Engineer: The target is Mth938-like domain-containing protein, possibly just one domain of it: MAVPKIDSYHFGMIVIDGRPYLRDVIIYPDRVEGKWWREEGHSVAPADVWEVLQSPPEVLVIGQGSAGRMEVPDETRQRLRQAGIEVIAEPTARACETYHRLCEKRRVVAALHLTC

The starting design is a 79-residue minibinder: NKKLERYKKRFKEEYESTKEFLNQEVPKKYKILAVKEFKEDFEYYKDKFKDLSKEELEELKKFHEELAEELEKYFEENQ

Predicted structure:
Amino acid sequence: MAVPKIDSYHFGMIVIDGRPYLRDVIIYPDRVEGKWWREEGHSVAPADVWEVLQSPPEVLVIGQGSAGRMEVPDETRQRLRQAGIEVIAEPTARACETYHRLCEKRRVVAALHLTC
Amino acid sequence: NKKLERYKKRFKEEYESTKEFLNQEVPKKYKILAVKEFKEDFEYYKDKFKDLSKEELEELKKFHEELAEELEKYFEENQ
């Protein structure tokens, strides 16, 4: 089974395996969640990555939005680290590049904020 | 209720982001899809709102419906 491939990313839109997504996404090795909800729009709480914590990847790549404004609080980073997950948080265009480099080599999940 | 106000804030943020997306240089079909998906958000995320009372849930639903109407008008006026 091939992992999902990001075809392109622009403000507010990401194309994955030929399908457009207009909301925030989580890319799992075997599926895409197309409407990733967070209670705080510019912050990632542990509850927002609950499924990631339940089935830990080697790496969680977090796209912080087009301008990098979405925060990943220390509490969330600590919970992910305690689960053995390497966290890479970057502005979303760079997060997409990091996902490209890693997705065929390691078990990677990408949680991507698409707008500001 | 802090949860209700937080959920309203989230829908307002999504509304504003969608309006900004409608101003992008992208094919109209994606703008149509963006409006459609916003209109579907309340039902799609309903399970996230289980901590609200019935009255609070109806208030949130009405708030979202008003934003969806405003978004649709914005889209139509900015064709």
């Amino acid at each position: 089974m091939a992992v999902p491939k990001i075809d392109s990313y622009h403000f507010g839109m990401i194309v994955i395996d030929g399908r457009p997504y207009l909301r925030d996404v989580i890319i799992y090795p075997d599926r895409v969640e197309g409407k990733w909800w967070r209670e705080e729009g510019h912050s990632v709480a542990p509850a927002d990555v609950w499924e990631v914590l339940q089935s830990p990847p080697e790496v969680l790549v977090i796209g912080q939005g087009s301008a990098g404004r979405m925060e990943v609080p220390d509490e969330t980073r600590q919970r992910l680290r305690q689960a053995g997950i390497e966290v890479i948080a970057e502005p979303t265009a760079r997060a997409c590049e990091t996902y490209h480099r890693l997705c065929e080599k390691r078990r990677v999940v990408a949680a991507l904020h698409l707008t500001c | 209720n802090k949860k209700l106000e937080r959920y309203k804030k989230r829908f307002k943020e999504e509304y504003e982001s969608t309006k900004e997306f409608l101003n992008q240089e992208v094919p109209k079909k994606y703008k149509i899809l963006a409006v459609k998906e916003f209109k579907e958000d309340f039902e799609y995320y309903k399970d996230k709102f289980k901590d609200l009372s019935k009255e609070e849930l109806e208030e949130l639903k009405k708030f979202h419906e008003e934003l969806a109407e405003e978004l649709e008008k914005y889209f139509e006026e900015n064709q």

How does it sit?

Analyst: Every structure and binding outcome here is a computational prediction, not a measurement. Two binder helices face the target. The binder's Phe21, Tyr30 and Leu33 cover a hydrophobic patch around target Met13, Pro20 and Leu22. Its Tyr7, Arg10, Tyr45, Lys48 and Phe49 gather around target Trp37, while its Glu14 and Asp41 form salt bridges with target Arg23.

Engineer: Take K9D, R10K, F21L and E37D. Lys9 grazes target Glu40, Arg10 lies along the target's Trp37–Gly41 loop, Phe21 covers target Gly12, Met13 and Leu22, and Glu37 meets target Lys35. Is this variant worth pursuing?

Analyst: No, it is predicted to bind far worse. Lys10 keeps only target Trp37 and Leu21 only target Met13. That lost coverage probably outweighs Asp37's new salt bridges to target Arg23 and Lys35.

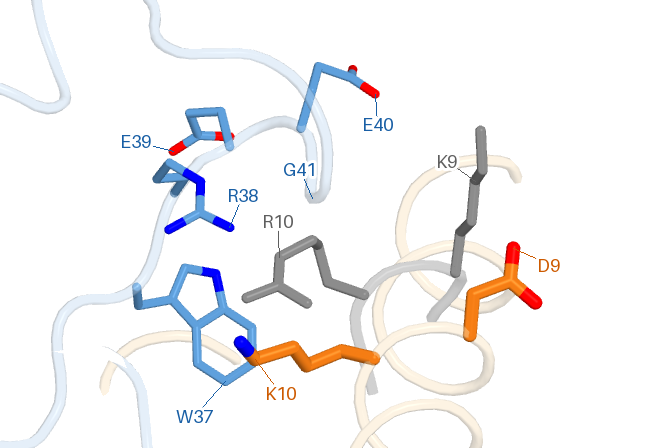
R10K and K9D, with old side chains gray, new ones orange and target Trp37–Gly41 blue. Dashes in these pictures mark polar contacts in a single prediction; the description keeps to bonds found in a majority of the models.

Engineer: Lys3 pairs with target Glu39, Glu37 touches target Lys35, and Asp41 bridges target Arg23 and Lys35. Are K3R, E37D and D41E favourable?

Analyst: They are neutral in the prediction and are not kept. Arg3 only brushes target Glu39, and Glu41 bridges target Arg23 alone, suggesting the lost salt bridges are dispensable here.

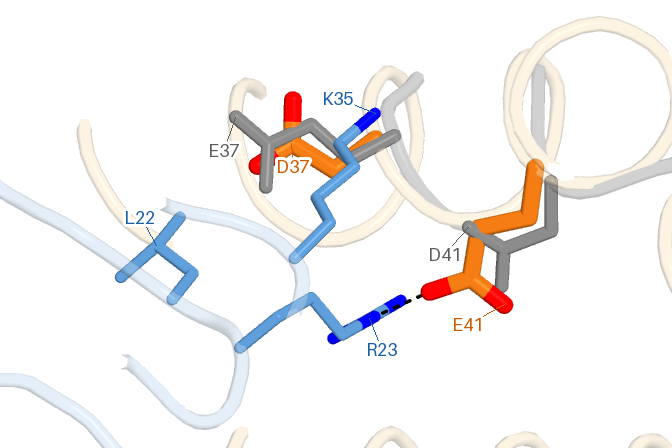
E37D and D41E beside target Leu22, Arg23 and Lys35.

Engineer: Arg10 hydrogen-bonds to target Arg38's backbone, Ser17 touches target Thr115, and Leu33 meets target Leu22. What affinity change is expected from R10N, S17G and L33M?

Analyst: A predicted increase, making this the working design. Asn10 rests on target Trp37, Gly17 makes little contact, and Met33 spans target Pro20 and Leu22. Wider hydrophobic coverage may help, as may removing a positive charge near target Arg38, but neither is isolated.

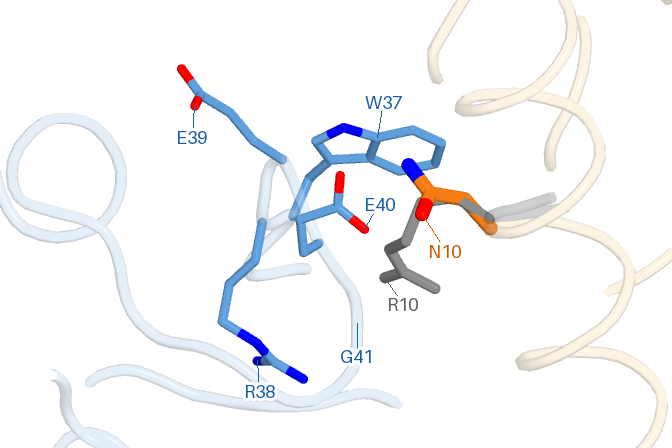
R10N beside target Trp37–Gly41.

Engineer: Asn10 and Tyr45 touch target Trp37, Glu13 meets target His42, and Glu14 pairs with target Arg23. Does it bind better with N10R, E13D, E14F and Y45K?

Analyst: No, far worse, as modelled. Arg10 bonds to the target's loop backbone, but Phe14 cannot form a salt bridge, Lys45 puts positive charge near target Arg23, and binder Phe49 leaves target Trp37. Poorer charge matching is a plausible cause.

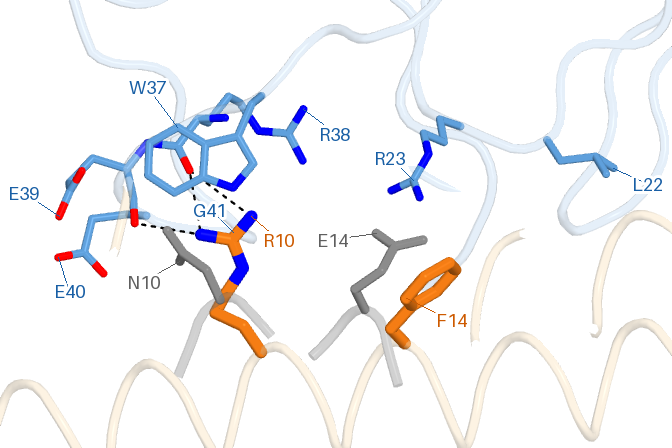
N10R and E14F with target Arg23 and Trp37–Gly41.

Engineer: Glu58, on the binder's third helix, has no lasting target contact. Is E58K harmful or helpful?

Analyst: Neither, the prediction suggests, so Glu58 stays. Lys58 also makes no stable contact, which probably explains why reversing the charge matters little.

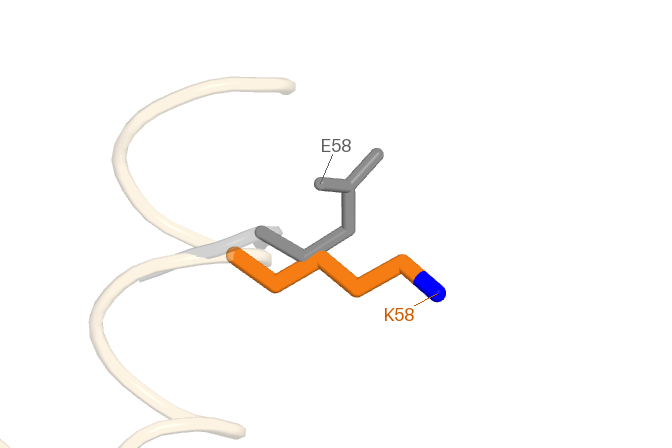
E58K, with no target residue near enough to draw.

Engineer: Binder Phe11 grazes target Trp37, Glu13 touches target His42, and Phe21 and Met33 cover the hydrophobic patch. Is binding better after F11D, E13A, F21Y and M33I, or not?

Analyst: Not better; it is predicted to be far worse. Asp11, Ala13 and Ile33 all lack steady contacts, and Tyr21 loses target Gly12. Thinner packing at several sites is the likely cost.

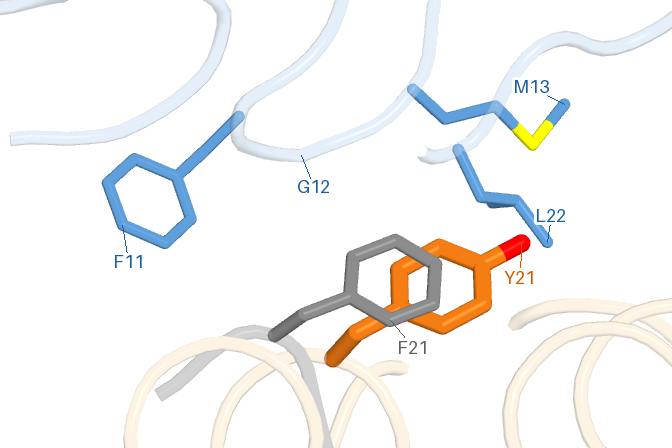
F21Y beside target Phe11, Gly12, Met13 and Leu22.

Engineer: Consider Y15L, F21Y, M33D and A34L. Tyr15 has no stable contact, Phe21 and Met33 sit on the patch, and Ala34 skims target Leu22 and Arg23. Is this worth pursuing?

Analyst: No, computed binding is far worse. The binder cannot be placed reliably, so there are no contacts to interpret. Putting a charged aspartate against a hydrophobic surface could contribute.

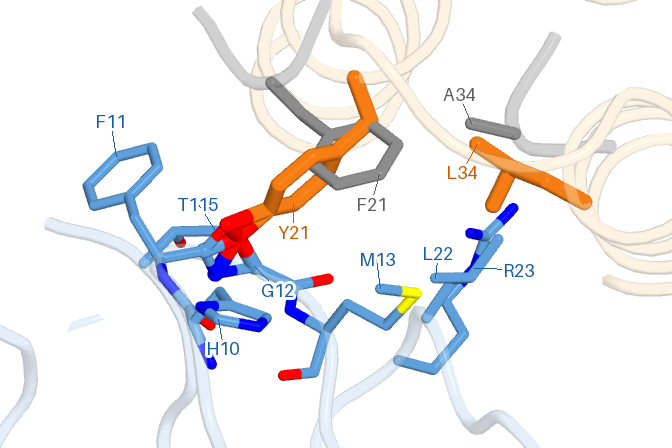
F21Y and A34L with target Phe11, Met13, Leu22 and Arg23.

Engineer: Thr18 only just reaches target Arg23. Is T18D a favourable edit?

Analyst: Yes, it is predicted to be favourable, and it joins the working design. Asp18 forms a salt bridge with target Arg23, and binder Asp41 and Tyr45 regain target Lys35. This lone edit earns the credit, probably through charge pairing.

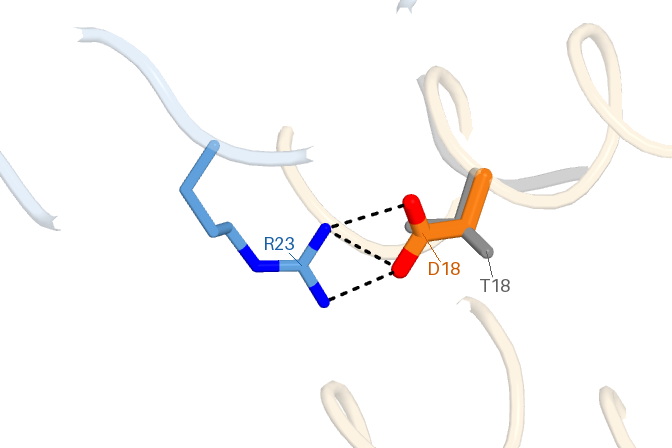
T18D beside target Arg23.

Engineer: Glu13 touches target His42, Tyr44 lies against target Lys35, and Glu66 has no steady partner. What is the expected affinity change for E13D, Y44A and E66K?

Analyst: None to speak of is predicted, so the working design stands. Asp13 and Ala44 keep those contacts, and Asn10 gains a hydrogen bond to target Gly41's backbone. The ring at binder position 44 seems unnecessary.

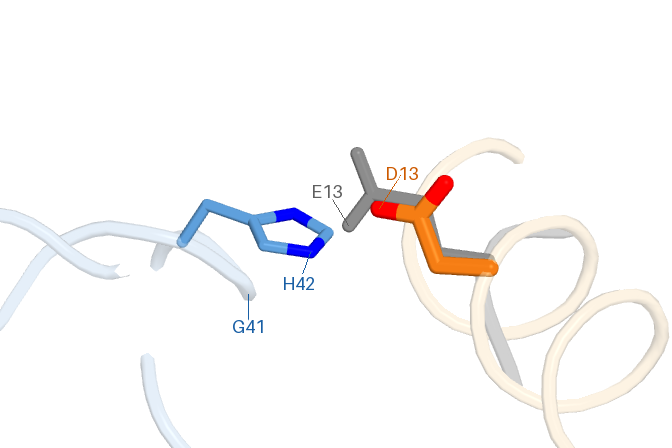
E13D near target Gly41 and His42.

Engineer: Phe21 covers the patch, Asp41 bridges target Arg23 and Lys35, Tyr44 meets that lysine, and Lys48 touches target Trp37. Does it bind better with F21Y, D41E, Y44H and K48R?

Analyst: No, predicted binding is worse. Tyr21 adds contact with target Phe11, but Glu41 and Tyr45 lose target Lys35. That loss, or a polar hydroxyl on the hydrophobic patch, may be responsible.

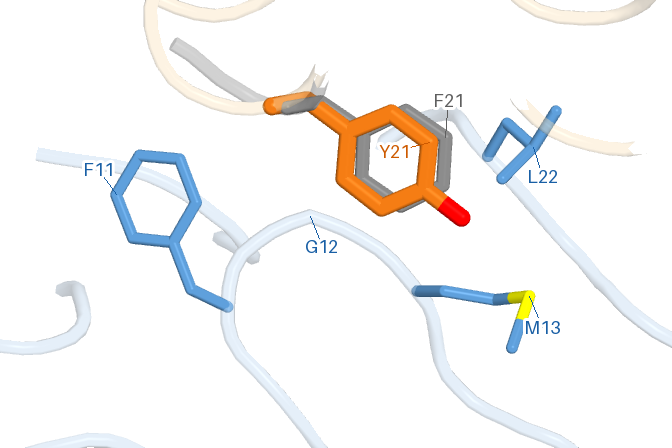
F21Y against target Phe11, Gly12, Met13 and Leu22.

Engineer: Glu13 meets target His42, Glu14 pairs with target Arg23, Tyr44 touches target Lys35, and Glu69 makes no regular contact. Are E13D, E14I, Y44A and E69K harmful or helpful?

Analyst: Helpful, by the prediction, and all four enter the working design. Ile14 lies against target Arg23 without the salt bridge, Tyr7 regains target Trp37, and Asn10 bonds to target Gly41. Since E13D and Y44A appear in a neutral variant and Lys69 lacks a stable contact, E14I is the likeliest contributor. Nonpolar packing may suit an arginine already paired with binder Asp18 and Asp41.

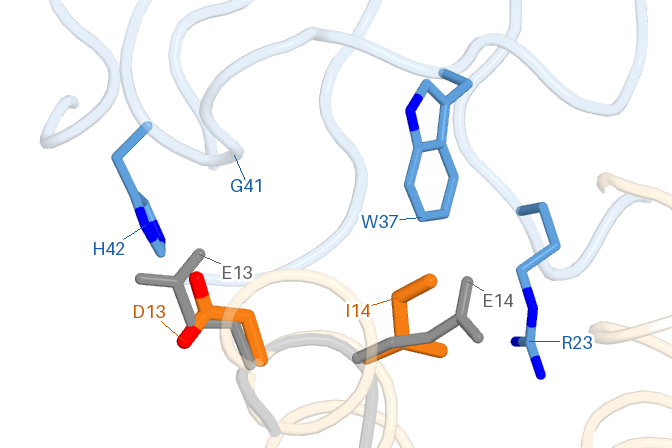
E13D and E14I with target Arg23, Trp37, Gly41 and His42.

Engineer: Gly17 skims target Phe11 and Thr115, Met33 covers target Pro20 and Leu22, and Tyr45 spans target Lys35 and Trp37. Is binding better after G17N, M33R and Y45K?

Analyst: No, it is modelled as far worse. Asn17 hydrogen-bonds to target Thr115 and Arg33 to target Pro20's backbone, but Lys45 loses target Lys35. The new bonds probably cannot repay placing charges where methionine and an aromatic ring fit.

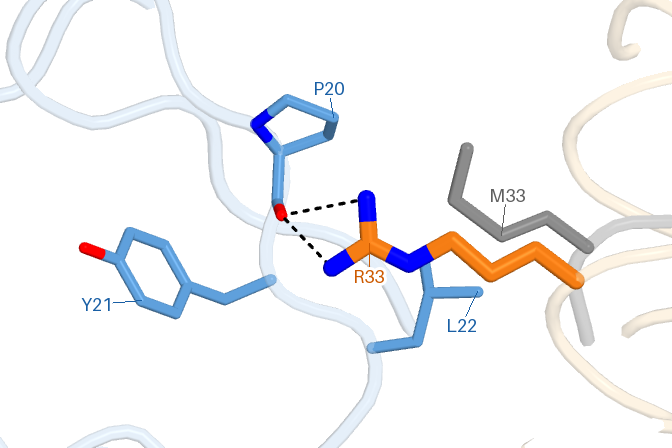
M33R beside target Pro20, Tyr21 and Leu22.

Engineer: Asn10 bonds to the backbone of target Arg38, Glu39 and Gly41. Glu37 and Ala44 contact target Lys35, and Lys48 meets target Trp37. Is a variant with N10D, E37D, A44L and K48R worth pursuing?

Analyst: No, it is expected to bind far worse. Asp10 loses those backbone bonds, and Asp37 loses the salt bridge to target Lys35. Aspartate lacks asparagine's hydrogen-bond donor and may be repelled by target Glu39 and Glu40, though the other edits could share the blame.

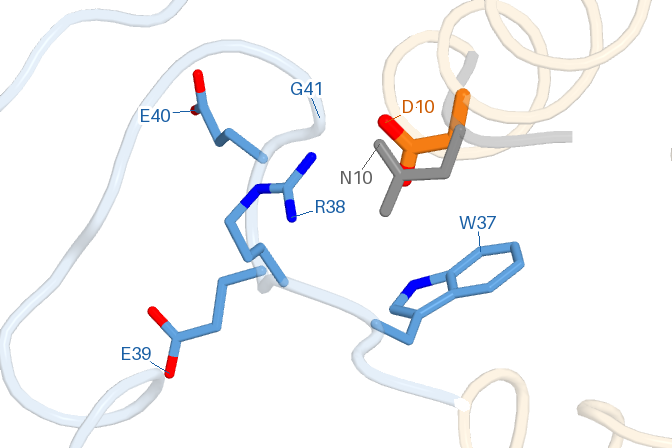
N10D beside target Trp37–Gly41.

Engineer: Tyr7 rests on target Trp37, while Asn1 and Lys8 have no lasting contacts. Are N1S, Y7R and K8M favourable?

Analyst: Neither favourable nor harmful, as computed, and they are not kept. Arg7 hardly reaches target Trp37, so the packing by Tyr7 appears optional.

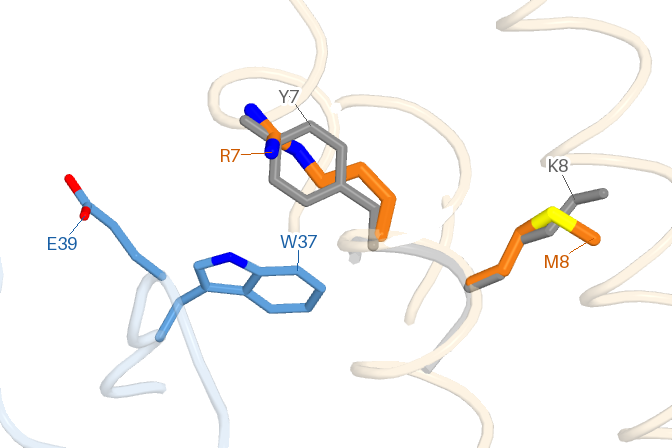
Y7R and K8M with target Trp37 and Glu39.

Engineer: Of binder Lys2, Tyr7, Ile32 and Glu40, only Tyr7 holds a contact, with target Trp37. What affinity change is expected for K2R, Y7R, I32K and E40N?

Analyst: Essentially none is predicted, and the working design stays. Arg7 forms a salt bridge with target Glu39, perhaps adding little because water competes for exposed charges.

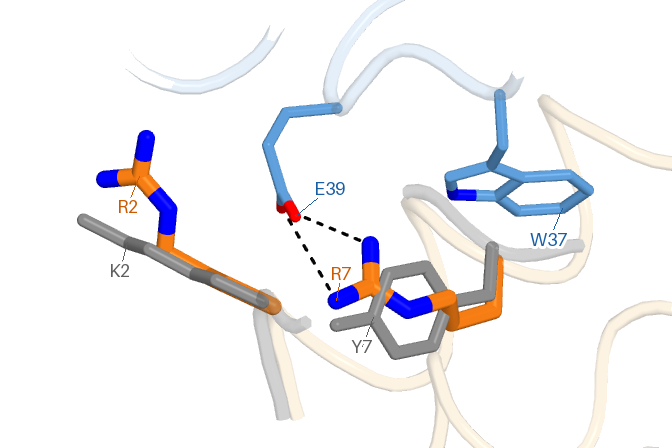
Y7R and K2R with target Trp37 and Glu39.

Engineer: Lys9 grazes target His42, and binder Phe11 and Lys48 lie against target Trp37. Does it bind better with K9H, F11Q and K48M?

Analyst: No, worse in the prediction. Met48 keeps target Trp37, but His9 and Gln11 hold no stable contacts, and Asn10 loses its bond to target Arg38. Removing an aromatic neighbour of the tryptophan may loosen this region.

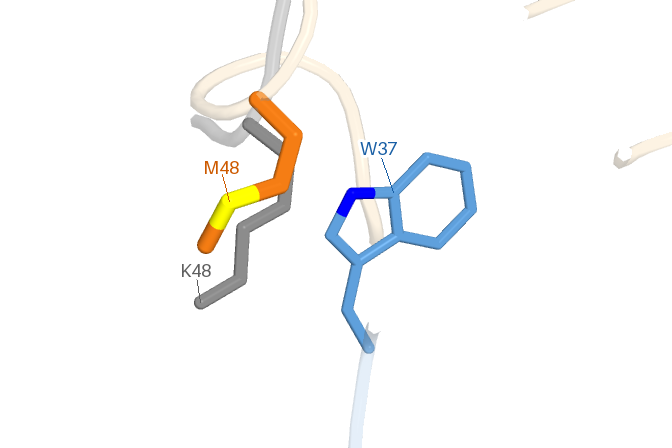
K48M beside target Trp37.

Engineer: Which design is best overall?

Analyst: The working design carrying R10N, E13D, E14I, S17G, T18D, L33M, Y44A and E69K. It is predicted to bind far better than the start, with a confidently modelled interface: NKKLERYKKNFKDIYEGDKEFLNQEVPKKYKIMAVKEFKEDFEAYKDKFKDLSKEELEELKKFHEELAKELEKYFEENQ

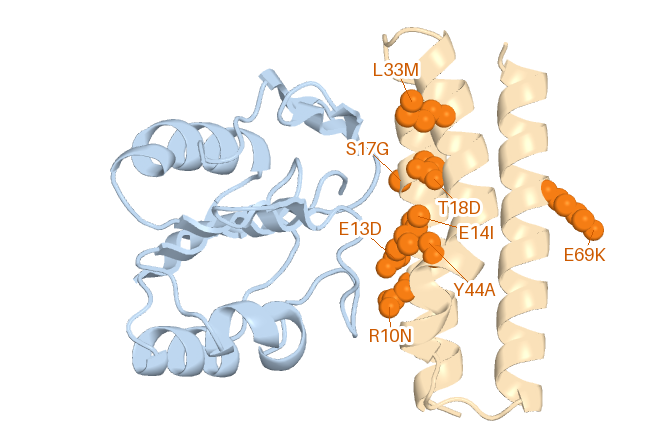
The final complex, with the target pale blue, the binder pale orange and side chains that differ from the start as orange spheres.

Engineer: What does this target want from a binder?

Analyst: The predictions favour hydrophobic cover over target Met13, Pro20 and Leu22, supplied by binder Phe21, Tyr30 and Met33. Around target Arg23 and Lys35 they favour acids, namely binder Asp18, Glu37 and Asp41, with Ile14 packing alongside. Target Trp37 suits aromatic neighbours such as binder Phe11, Tyr45 and Phe49, and the adjoining loop suits a neutral hydrogen-bonding side chain, binder Asn10. Binder positions 7, 44 and 58 look tolerant.

The predictions disfavour variants with leucine or tyrosine at binder position 21, charge at 10 or 33, lysine at 45, or a polar replacement at 11. Those warnings all come from combined edits, so they are less certain than the case for Asp18.